# Shaping a nanobody against a RelE/ParE toxin

The target is a type II toxin-antitoxin system RelE/ParE family toxin from Phaeodactylibacter.

Target sequence: MVKKYKVRITPKARQDLSQIVQYLRRSESNTVATNVKRGIMEAIGRLETYPESHEAFKEISTEQVVFRRMLKWEYKIVYTVDKEELVVLVVKIYHSHQRQEEIIDELKS

Starting nanobody, numbered sequentially along the chain: EVQLVESGGGVVQPGGSLRLSCVASRITYPPLNMAWYRQTPGNQRDWLATIIINDITTYADSVKGRFTVSRDNAKNTVYLQMNSLRPEDTALYYCRDKKNGYWGQGTLVTVSS

The predicted pose of the binder on its target:
């Protein structure tokens, strides 16, 4: 049977999403911001099944912890999977235009 | 071989607090993926909390807001701070190295009015 994971979002990742939404309200529209928030949350929700189907984020992964990265539009969603406890933990949400080295440094520090 | 030793268990009144420690010794790698569990007689071990790289933490719903996991890398030690304890928190508490699946021997927490 297909295993179903509980998907959780860290406080930092919730803050990331809030900042993205606030930026879009200011720079685009309330309609765009609402649609982007909904789309990102729907993509995160789909991680409850087959969460290991997305690309490993090798630059920050270790032999002890594998991080994965999913793309939704121009946004990247970084998460980890605990296969034993059936938990997906979203740890970072960022726009593709952010420098990858900055994201790696943040998650490795 | 990795050895995990829990300590800090004891008897406490409802509403009280305890801090558990888990010291990892003979470890040849950083203990970056560590978790706490508890077990009552006749039941499976219940997962409580995990701490991974960069002190990223996650909690079971039953303990979120009351329990806090933290780490001191210089001492290879992971802590479980337990606040607002309830009688149903009475259990044998274990830490686990999730990389290789090692368990400690457990430390007993009794919450008794």
């Amino acid at each position: 049977m297909v295993k179903k994971y509980k998907v959780r979002i860290t406080p930092k990742a919730r803050q990331d999403l809030s900042q993205i939404v606030q930026y879009l309200r200011r720079s685009e529209s309330n309609t765009v911001a609402t649609n982007v928030k909904r789309g990102i949350m729907e993509a995160i929700g789909r991680l409850e099944t087959y969460p290991e189907s997305h690309e490993a984020f090798k630059e920050i992964s270790t032999e002890q912890v594998v991080f994965r990265r999913m793309l939704k539009w121009e946004y990247k969603i970084v998460y980890t999977v605990d296969k034993e406890e059936l938990v997906v933990l979203v740890v970072k949400i960022y726009h593709s235009h952010q420098r990858q080295e900055e994201i790696i440094d943040e998650l490795k520090s | 071989e990795v050895q995990l030793v829990e300590s800090g268990g004891g008897v406490v009144q409802p509403g009280g607090s305890l801090r558990l420690s888990c010291v990892a010794s003979r470890i040849t790698y950083p203990p970056l993926n560590m978790a706490w569990y508890r077990q009552t007689p006749g039941n499976q071990r219940d997962w409580l909390a995990t701490i991974i790289i960069n002190d990223i933490t996650t909690y079971a719903d039953s303990v979120k807001g009351r329990f806090t996991v933290s780490r001191d890398n210089a001492k290879n030690t992971v802590y479980l701070q337990m606040n607002s304890l309830r009688p149903e928190d009475t259990a044998l508490y274990y830490c686990r190295d999730k990389k290789n699946g090692y368990w400690g021997q457990g430390t007993l927490v009794t919450v008794s009015s």

All structures and changes in binding described here are computed predictions, not measurements.

## The CDR1 and CDR2 loops

What does I53L do to the nanobody's CDR2, where the isoleucine rests against target F67?

The candidate is a better predicted binder and becomes the working design. Leucine still meets F67, and binder D55 gains a salt bridge to target K12, although binder N33 and N54 lose some contacts. Moving the side chain's branch away from the backbone may let the loop settle differently.

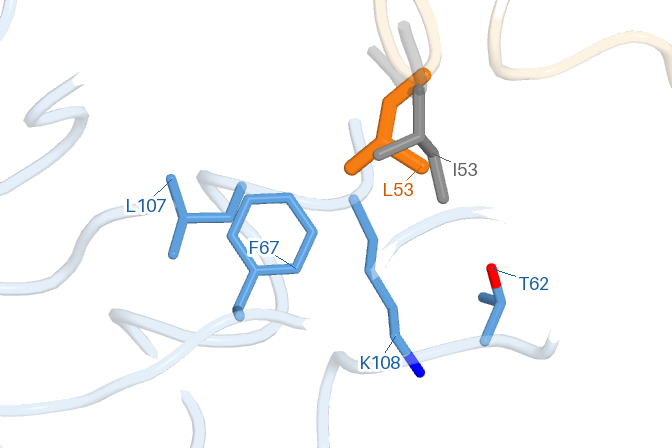
I53L near target T62, F67, L107 and K108, with the old side chain gray, the new one orange and target residues blue. These views use one predicted model apiece and draw its polar contacts as dashes; only those that persist from model to model count as bonds in the text.

In CDR1, Y29 lies against target Q64. How does Y29Q fare?

Predicted binding is about the same, so the working design stays. Glutamine hydrogen-bonds to target E63, but binder N33 loses its bond to the target Q64 backbone, and binder K64 comes near the like-charged target R8. Gains and losses may cancel.

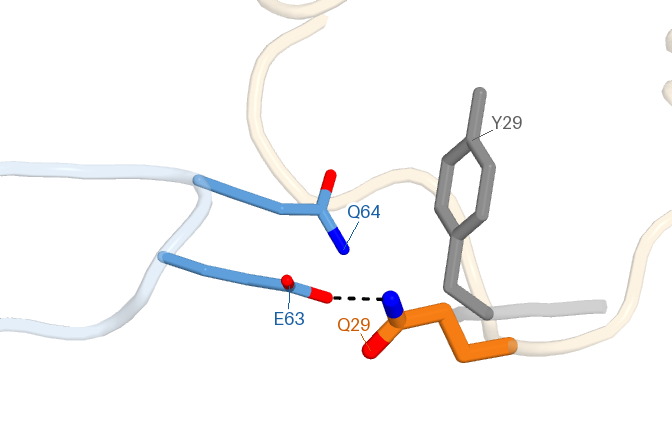
Y29Q beside target E63 and Q64.

Binder L32, also in CDR1, touches target Q64 and hydrogen-bonds to it through the backbone. What follows from L32F?

This makes a poorer predicted binder. The backbone bond survives, but the side-chain contact goes, as does the bridge from binder D55 to target K12. The rigid ring probably fits beside Q64 less readily than leucine.

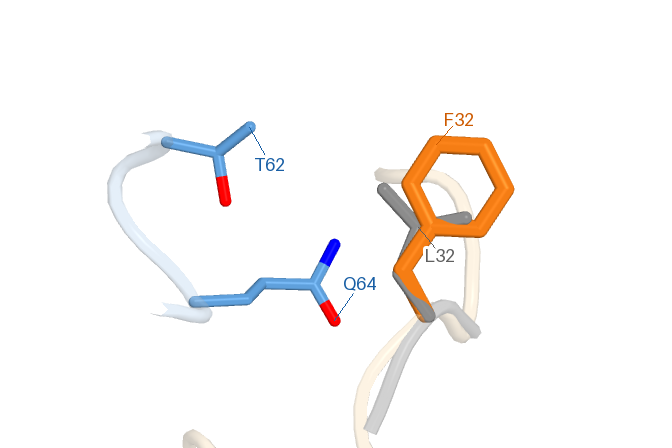
L32F with target T62 and Q64.

What happens when L53R puts a positive charge in place of the binder leucine touching target F67?

The candidate is neither a better nor a poorer predicted binder, and leucine stays. Arginine leaves F67, bonding to the backbone of target L107 and touching S109, while binder N54 loses its hold on S109. One set of contacts seems to substitute for another.

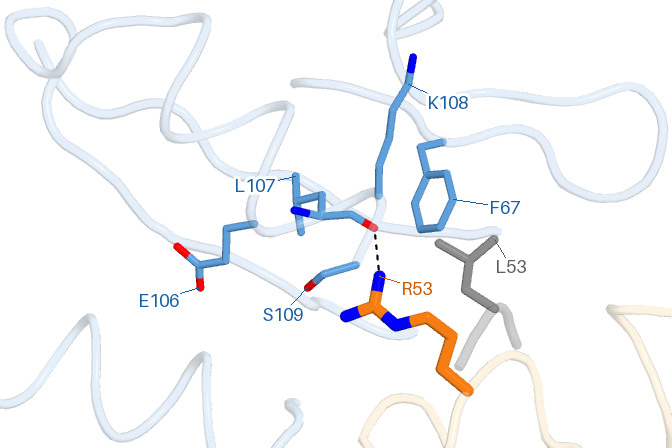
L53R among target F67, E106, L107, K108 and S109.

## Across the three CDRs

Binder N33 bonds to the target Q64 backbone and touches V65, binder I52 also touches V65, and R96 in CDR3 forms a salt bridge with target E84. What comes of combining N33I, I52L and R96K?

The result is a far poorer predicted binder, with no reliable placement on the target and thus no new contacts to read. Isoleucine cannot make asparagine's side-chain hydrogen bond, and lysine has less reach than arginine, but no single mutation can be blamed.

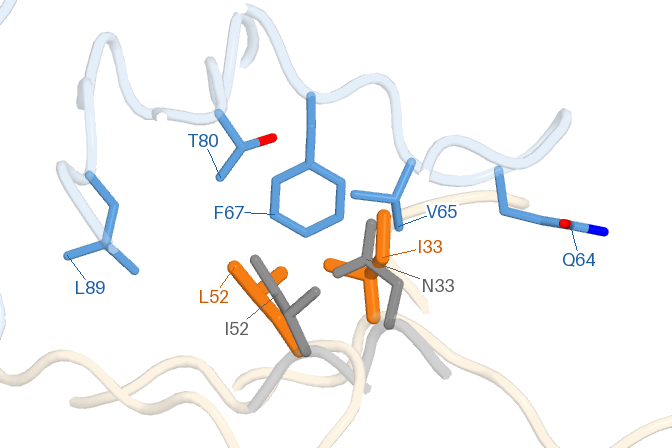
N33I and I52L with target Q64, V65, F67, T80 and L89.

How do Y29Q, D55S and T58Y work together, when binder Y29 touches target Q64, D55 pairs with target K12, and T58 touches target L89?

They give a far better predicted binder, and all three enter the working design. Q29 bonds to target E63, and S55 to the backbone of target S109. Y58 spreads across target D82, V87 and L89 and hydrogen-bonds to D82.

A ring tipped with a hydroxyl plausibly suits this patch of strands, where hydrophobic side chains adjoin an acid. Y29Q alone made little difference, which points toward the CDR2 mutations, though the credit cannot be divided.

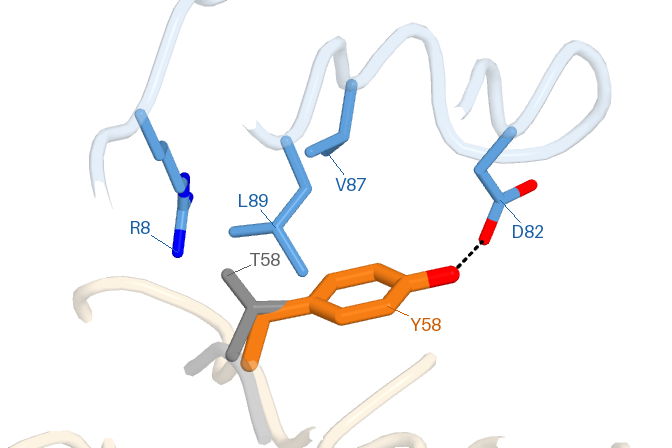
T58Y over target R8, D82, V87 and L89.

Binder N33 holds target Q64 and V65, Y58 covers target D82, V87 and L89, and R96 pairs with target E84. What is the effect of N33T, Y58A and R96Y?

This candidate is a far poorer predicted binder, and the model cannot position it with confidence. The mutations shorten a hydrogen-bonding side chain, remove a ring and erase a charge, any of which could contribute.

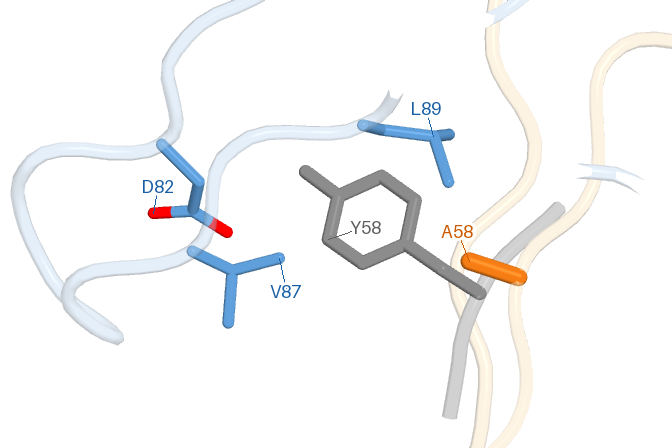
Y58A with target D82, V87 and L89.

## CDR2 and its neighbors

With binder L53 still against target F67, what does L53M change?

As a predicted binder it is level with the working design, which is kept. Methionine reaches target T62 and V65 as well as F67. However, binder N33 loses its contacts with target Q64 and V65, and binder S55 its bond to target S109, perhaps offsetting the wider reach.

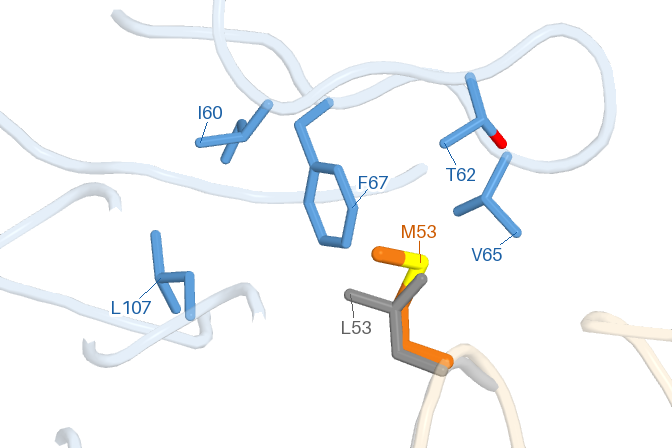
L53M near target I60, T62, V65, F67 and L107.

Binder P31 only grazes target Q64, I56 touches target F67 and V91, and the Y59 backbone bonds to target R8. Where do P31Y, I56L and Y59G lead?

They lead to a poorer predicted binder. Each new residue keeps its predecessor's contacts, and only the bond from binder S55 to target S109 disappears, so the contacts explain little. Removing a proline and adding a glycine might loosen the loops.

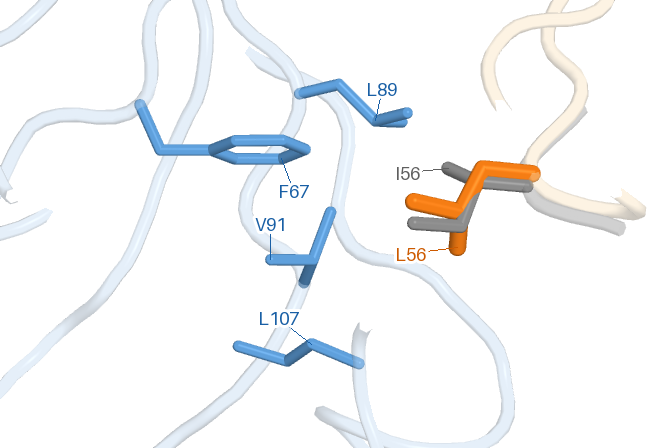
I56L with target F67, L89, V91 and L107.

What about N33T, L53V and S55L, given that binder N33 engages target Q64 and V65, L53 meets target F67, and S55 bonds to the target S109 backbone?

Together they make a far poorer predicted binder. T33 and L55 merely brush their old partners, and V53 has no lasting contact with the target. Binder P30, I52 and N54 lose contacts too. Shorter side chains at 33 and 53 and a missing hydroxyl at 55 may weaken both loops at once.

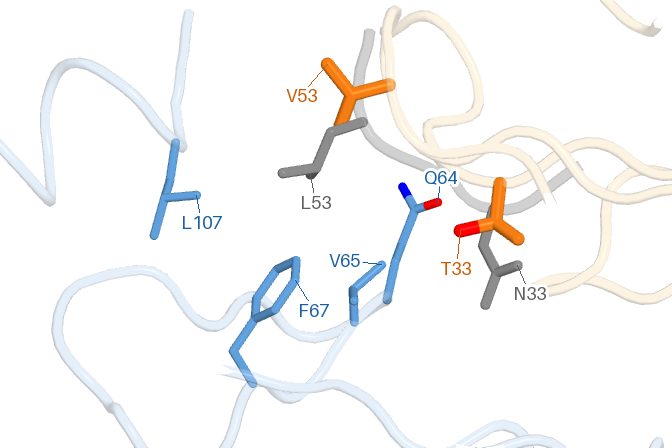
N33T and L53V with target Q64, V65, F67 and L107.

How does L53R, replacing the leucine on target F67, behave now that the binder carries Q29, S55 and Y58?

Here it gives a poorer predicted binder. Arginine bonds to the backbone of target I60 and touches K108, but neither it nor binder I52 meets F67, and binder N33 lets go of target Q64 and V65. Since this mutation was neutral earlier, its cost seems to depend on the surrounding residues.

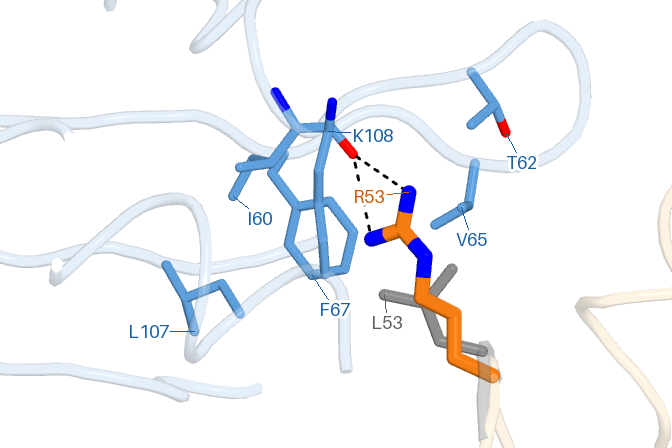
L53R among target I60, T62, V65, F67, L107 and K108.

T50, in the binder's CDR2, makes only glancing contact with target D82. What does T50H bring?

A poorer predicted binder results. Histidine hardly touches D82 either, while binder Y58 loses its hydrogen bond and contact with that residue and meets target R8. The bulkier side chain may push the tyrosine out of place.

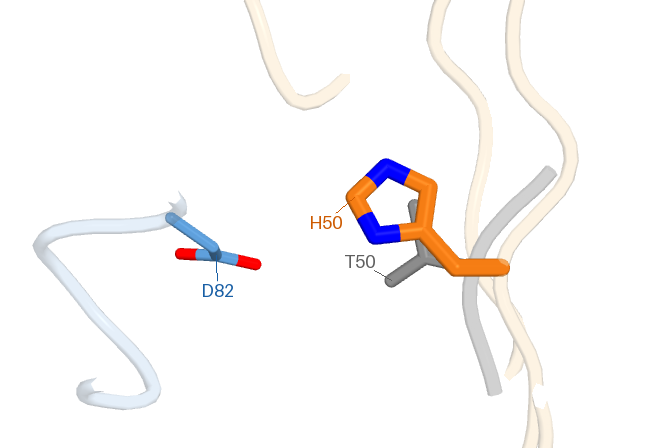
T50H beside target D82.

Binder N54 hydrogen-bonds to the backbone of target K108. How does N54S compare?

It is a poorer predicted binder. Serine bonds to the target S109 backbone instead, and binder S55 loses its own bond there. Asparagine's extra length probably lets these neighbors hold separate parts of the target's C-terminus.

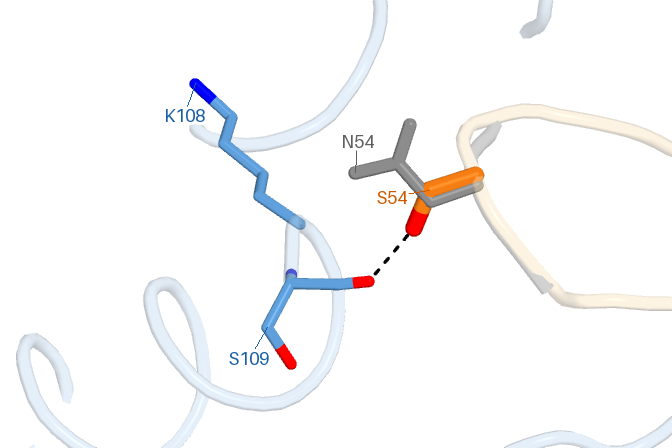
N54S with target K108 and S109.

## CDR2 against the target's strands and loops

Binder L32 contacts target Q64, S55 bonds to target S109, and Y58 lies across target D82, V87 and L89. What do L32I, S55D and Y58N do?

The combination is a far poorer predicted binder. I32 adds target T62 and V65 to its contacts, but D55 finds no stable partner and N58 keeps only L89. Binder N33 and I52 also lose contacts. Reduced coverage of the strands is a plausible cause, though it is not isolated here.

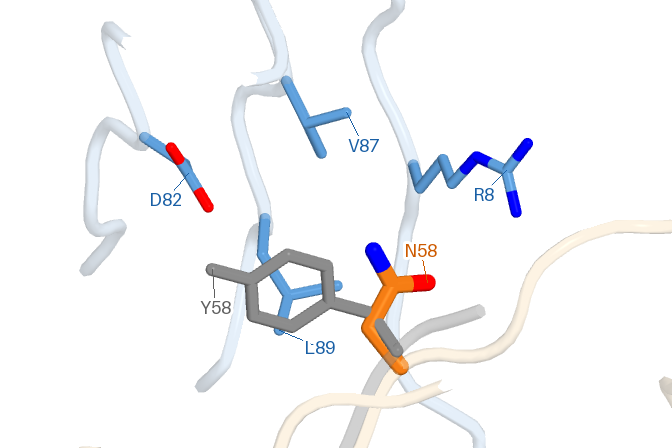
Y58N with target R8, D82, V87 and L89.

What if L53F sets an aromatic ring where the binder's leucine meets target F67?

The candidate is a comparable predicted binder, and the working design stands. Phenylalanine touches target I60, T62, V65, F67 and K108, yet binder N33 loses target Q64 and V65. As with methionine, broader contact seems to come at CDR1's expense.

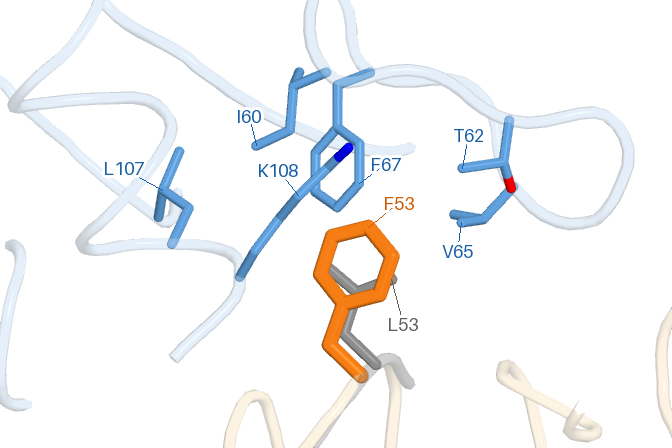
L53F among target I60, T62, V65, F67, L107 and K108.

How do L32F, L53I and Y58D fare, replacing the binder residues on target Q64, F67 and the D82, V87 and L89 patch, respectively?

They produce a far poorer predicted binder. F32 retains only its backbone bond, while I53 touches target I60, F67 and K108. D58 forms a salt bridge with target R8 and keeps L89, but gives up D82 and V87. Its charge may be unwelcome near D82, although leucine was also preferred at both 32 and 53 in earlier single comparisons.

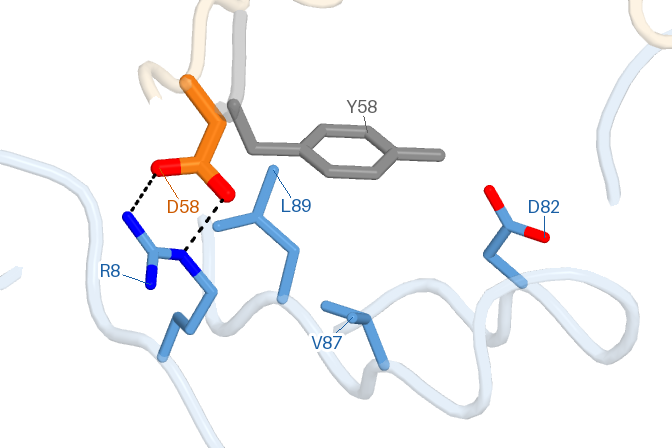
Y58D with target R8, D82, V87 and L89.

On its own, what does Y58L do to a binder whose tyrosine bonds to target D82 and covers V87 and L89?

It yields a poorer predicted binder. Leucine touches target R8 and L89 but misses D82 and V87, and binder N33 and I52 lose contacts as well. This suggests that hydrophobicity alone is not enough, and that tyrosine's reach and hydroxyl matter.

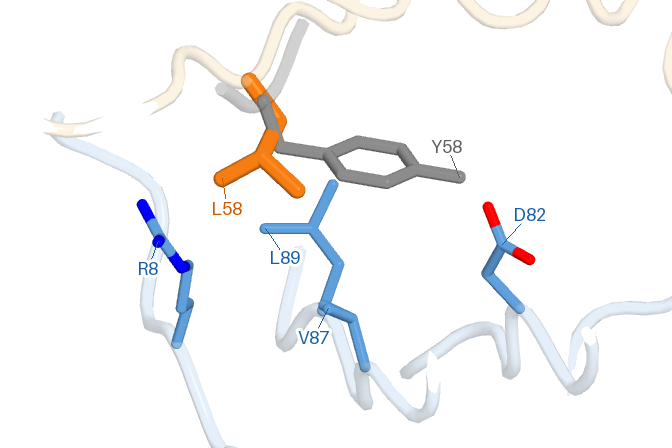
Y58L with target R8, D82, V87 and L89.

Binder I52 sits against target V65 and F67. What is the effect of I52V?

The shortened version is a similar predicted binder and is not carried forward. Valine keeps V65 but loses F67, while binder L53 picks up target I60, which may compensate.

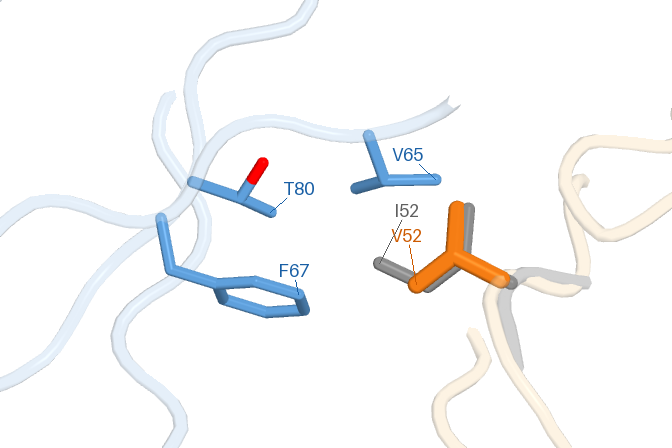
I52V near target V65, F67 and T80.

## The whole interface

The best design carries Y29Q, I53L, D55S and T58Y, and is a far better predicted binder than the start, with a confidently modelled interface.

Final sequence: EVQLVESGGGVVQPGGSLRLSCVASRITQPPLNMAWYRQTPGNQRDWLATIILNSITYYADSVKGRFTVSRDNAKNTVYLQMNSLRPEDTALYYCRDKKNGYWGQGTLVTVSS

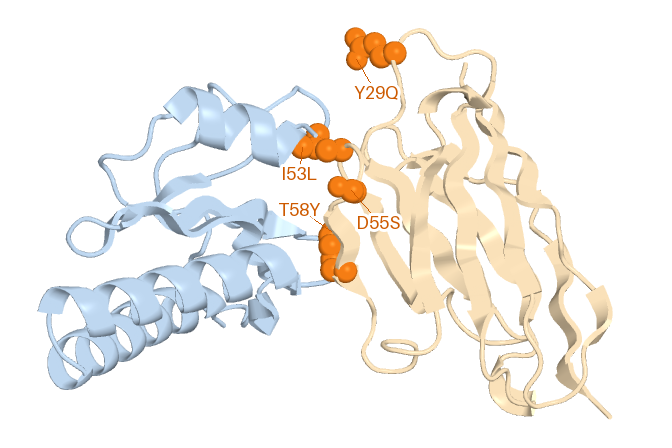
The final complex, with the target pale blue, the binder pale orange and side chains that differ from the start as orange spheres.

The predictions favor tyrosine at binder position 58, covering target V87 and L89 while bonding to D82. Around target V65, F67 and V91, they favor hydrophobic side chains at binder 52, 53 and 56. Leucine suits 53, where methionine and phenylalanine add no advantage, and valine is tolerated at 52.

Polar contacts flank this core. Binder N54 and S55 hold the backbone of the target's C-terminus, while binder L32 and N33 engage target Q64. Binder R96 and K98 face the acidic cluster of target D82, E84 and E85, and binder D61 pairs with target K6 and R8, though none of these charges is tested alone.

The predictions argue against smaller residues at binder 54 or 58, histidine at 50, phenylalanine at 32 and, in this design, arginine at 53. Every candidate replacing binder N33 is a far poorer predicted binder, but always alongside other mutations, so keeping it is a precaution. Overall, the predictions favor side chains that fill their own patch while leaving their neighbors' contacts in place.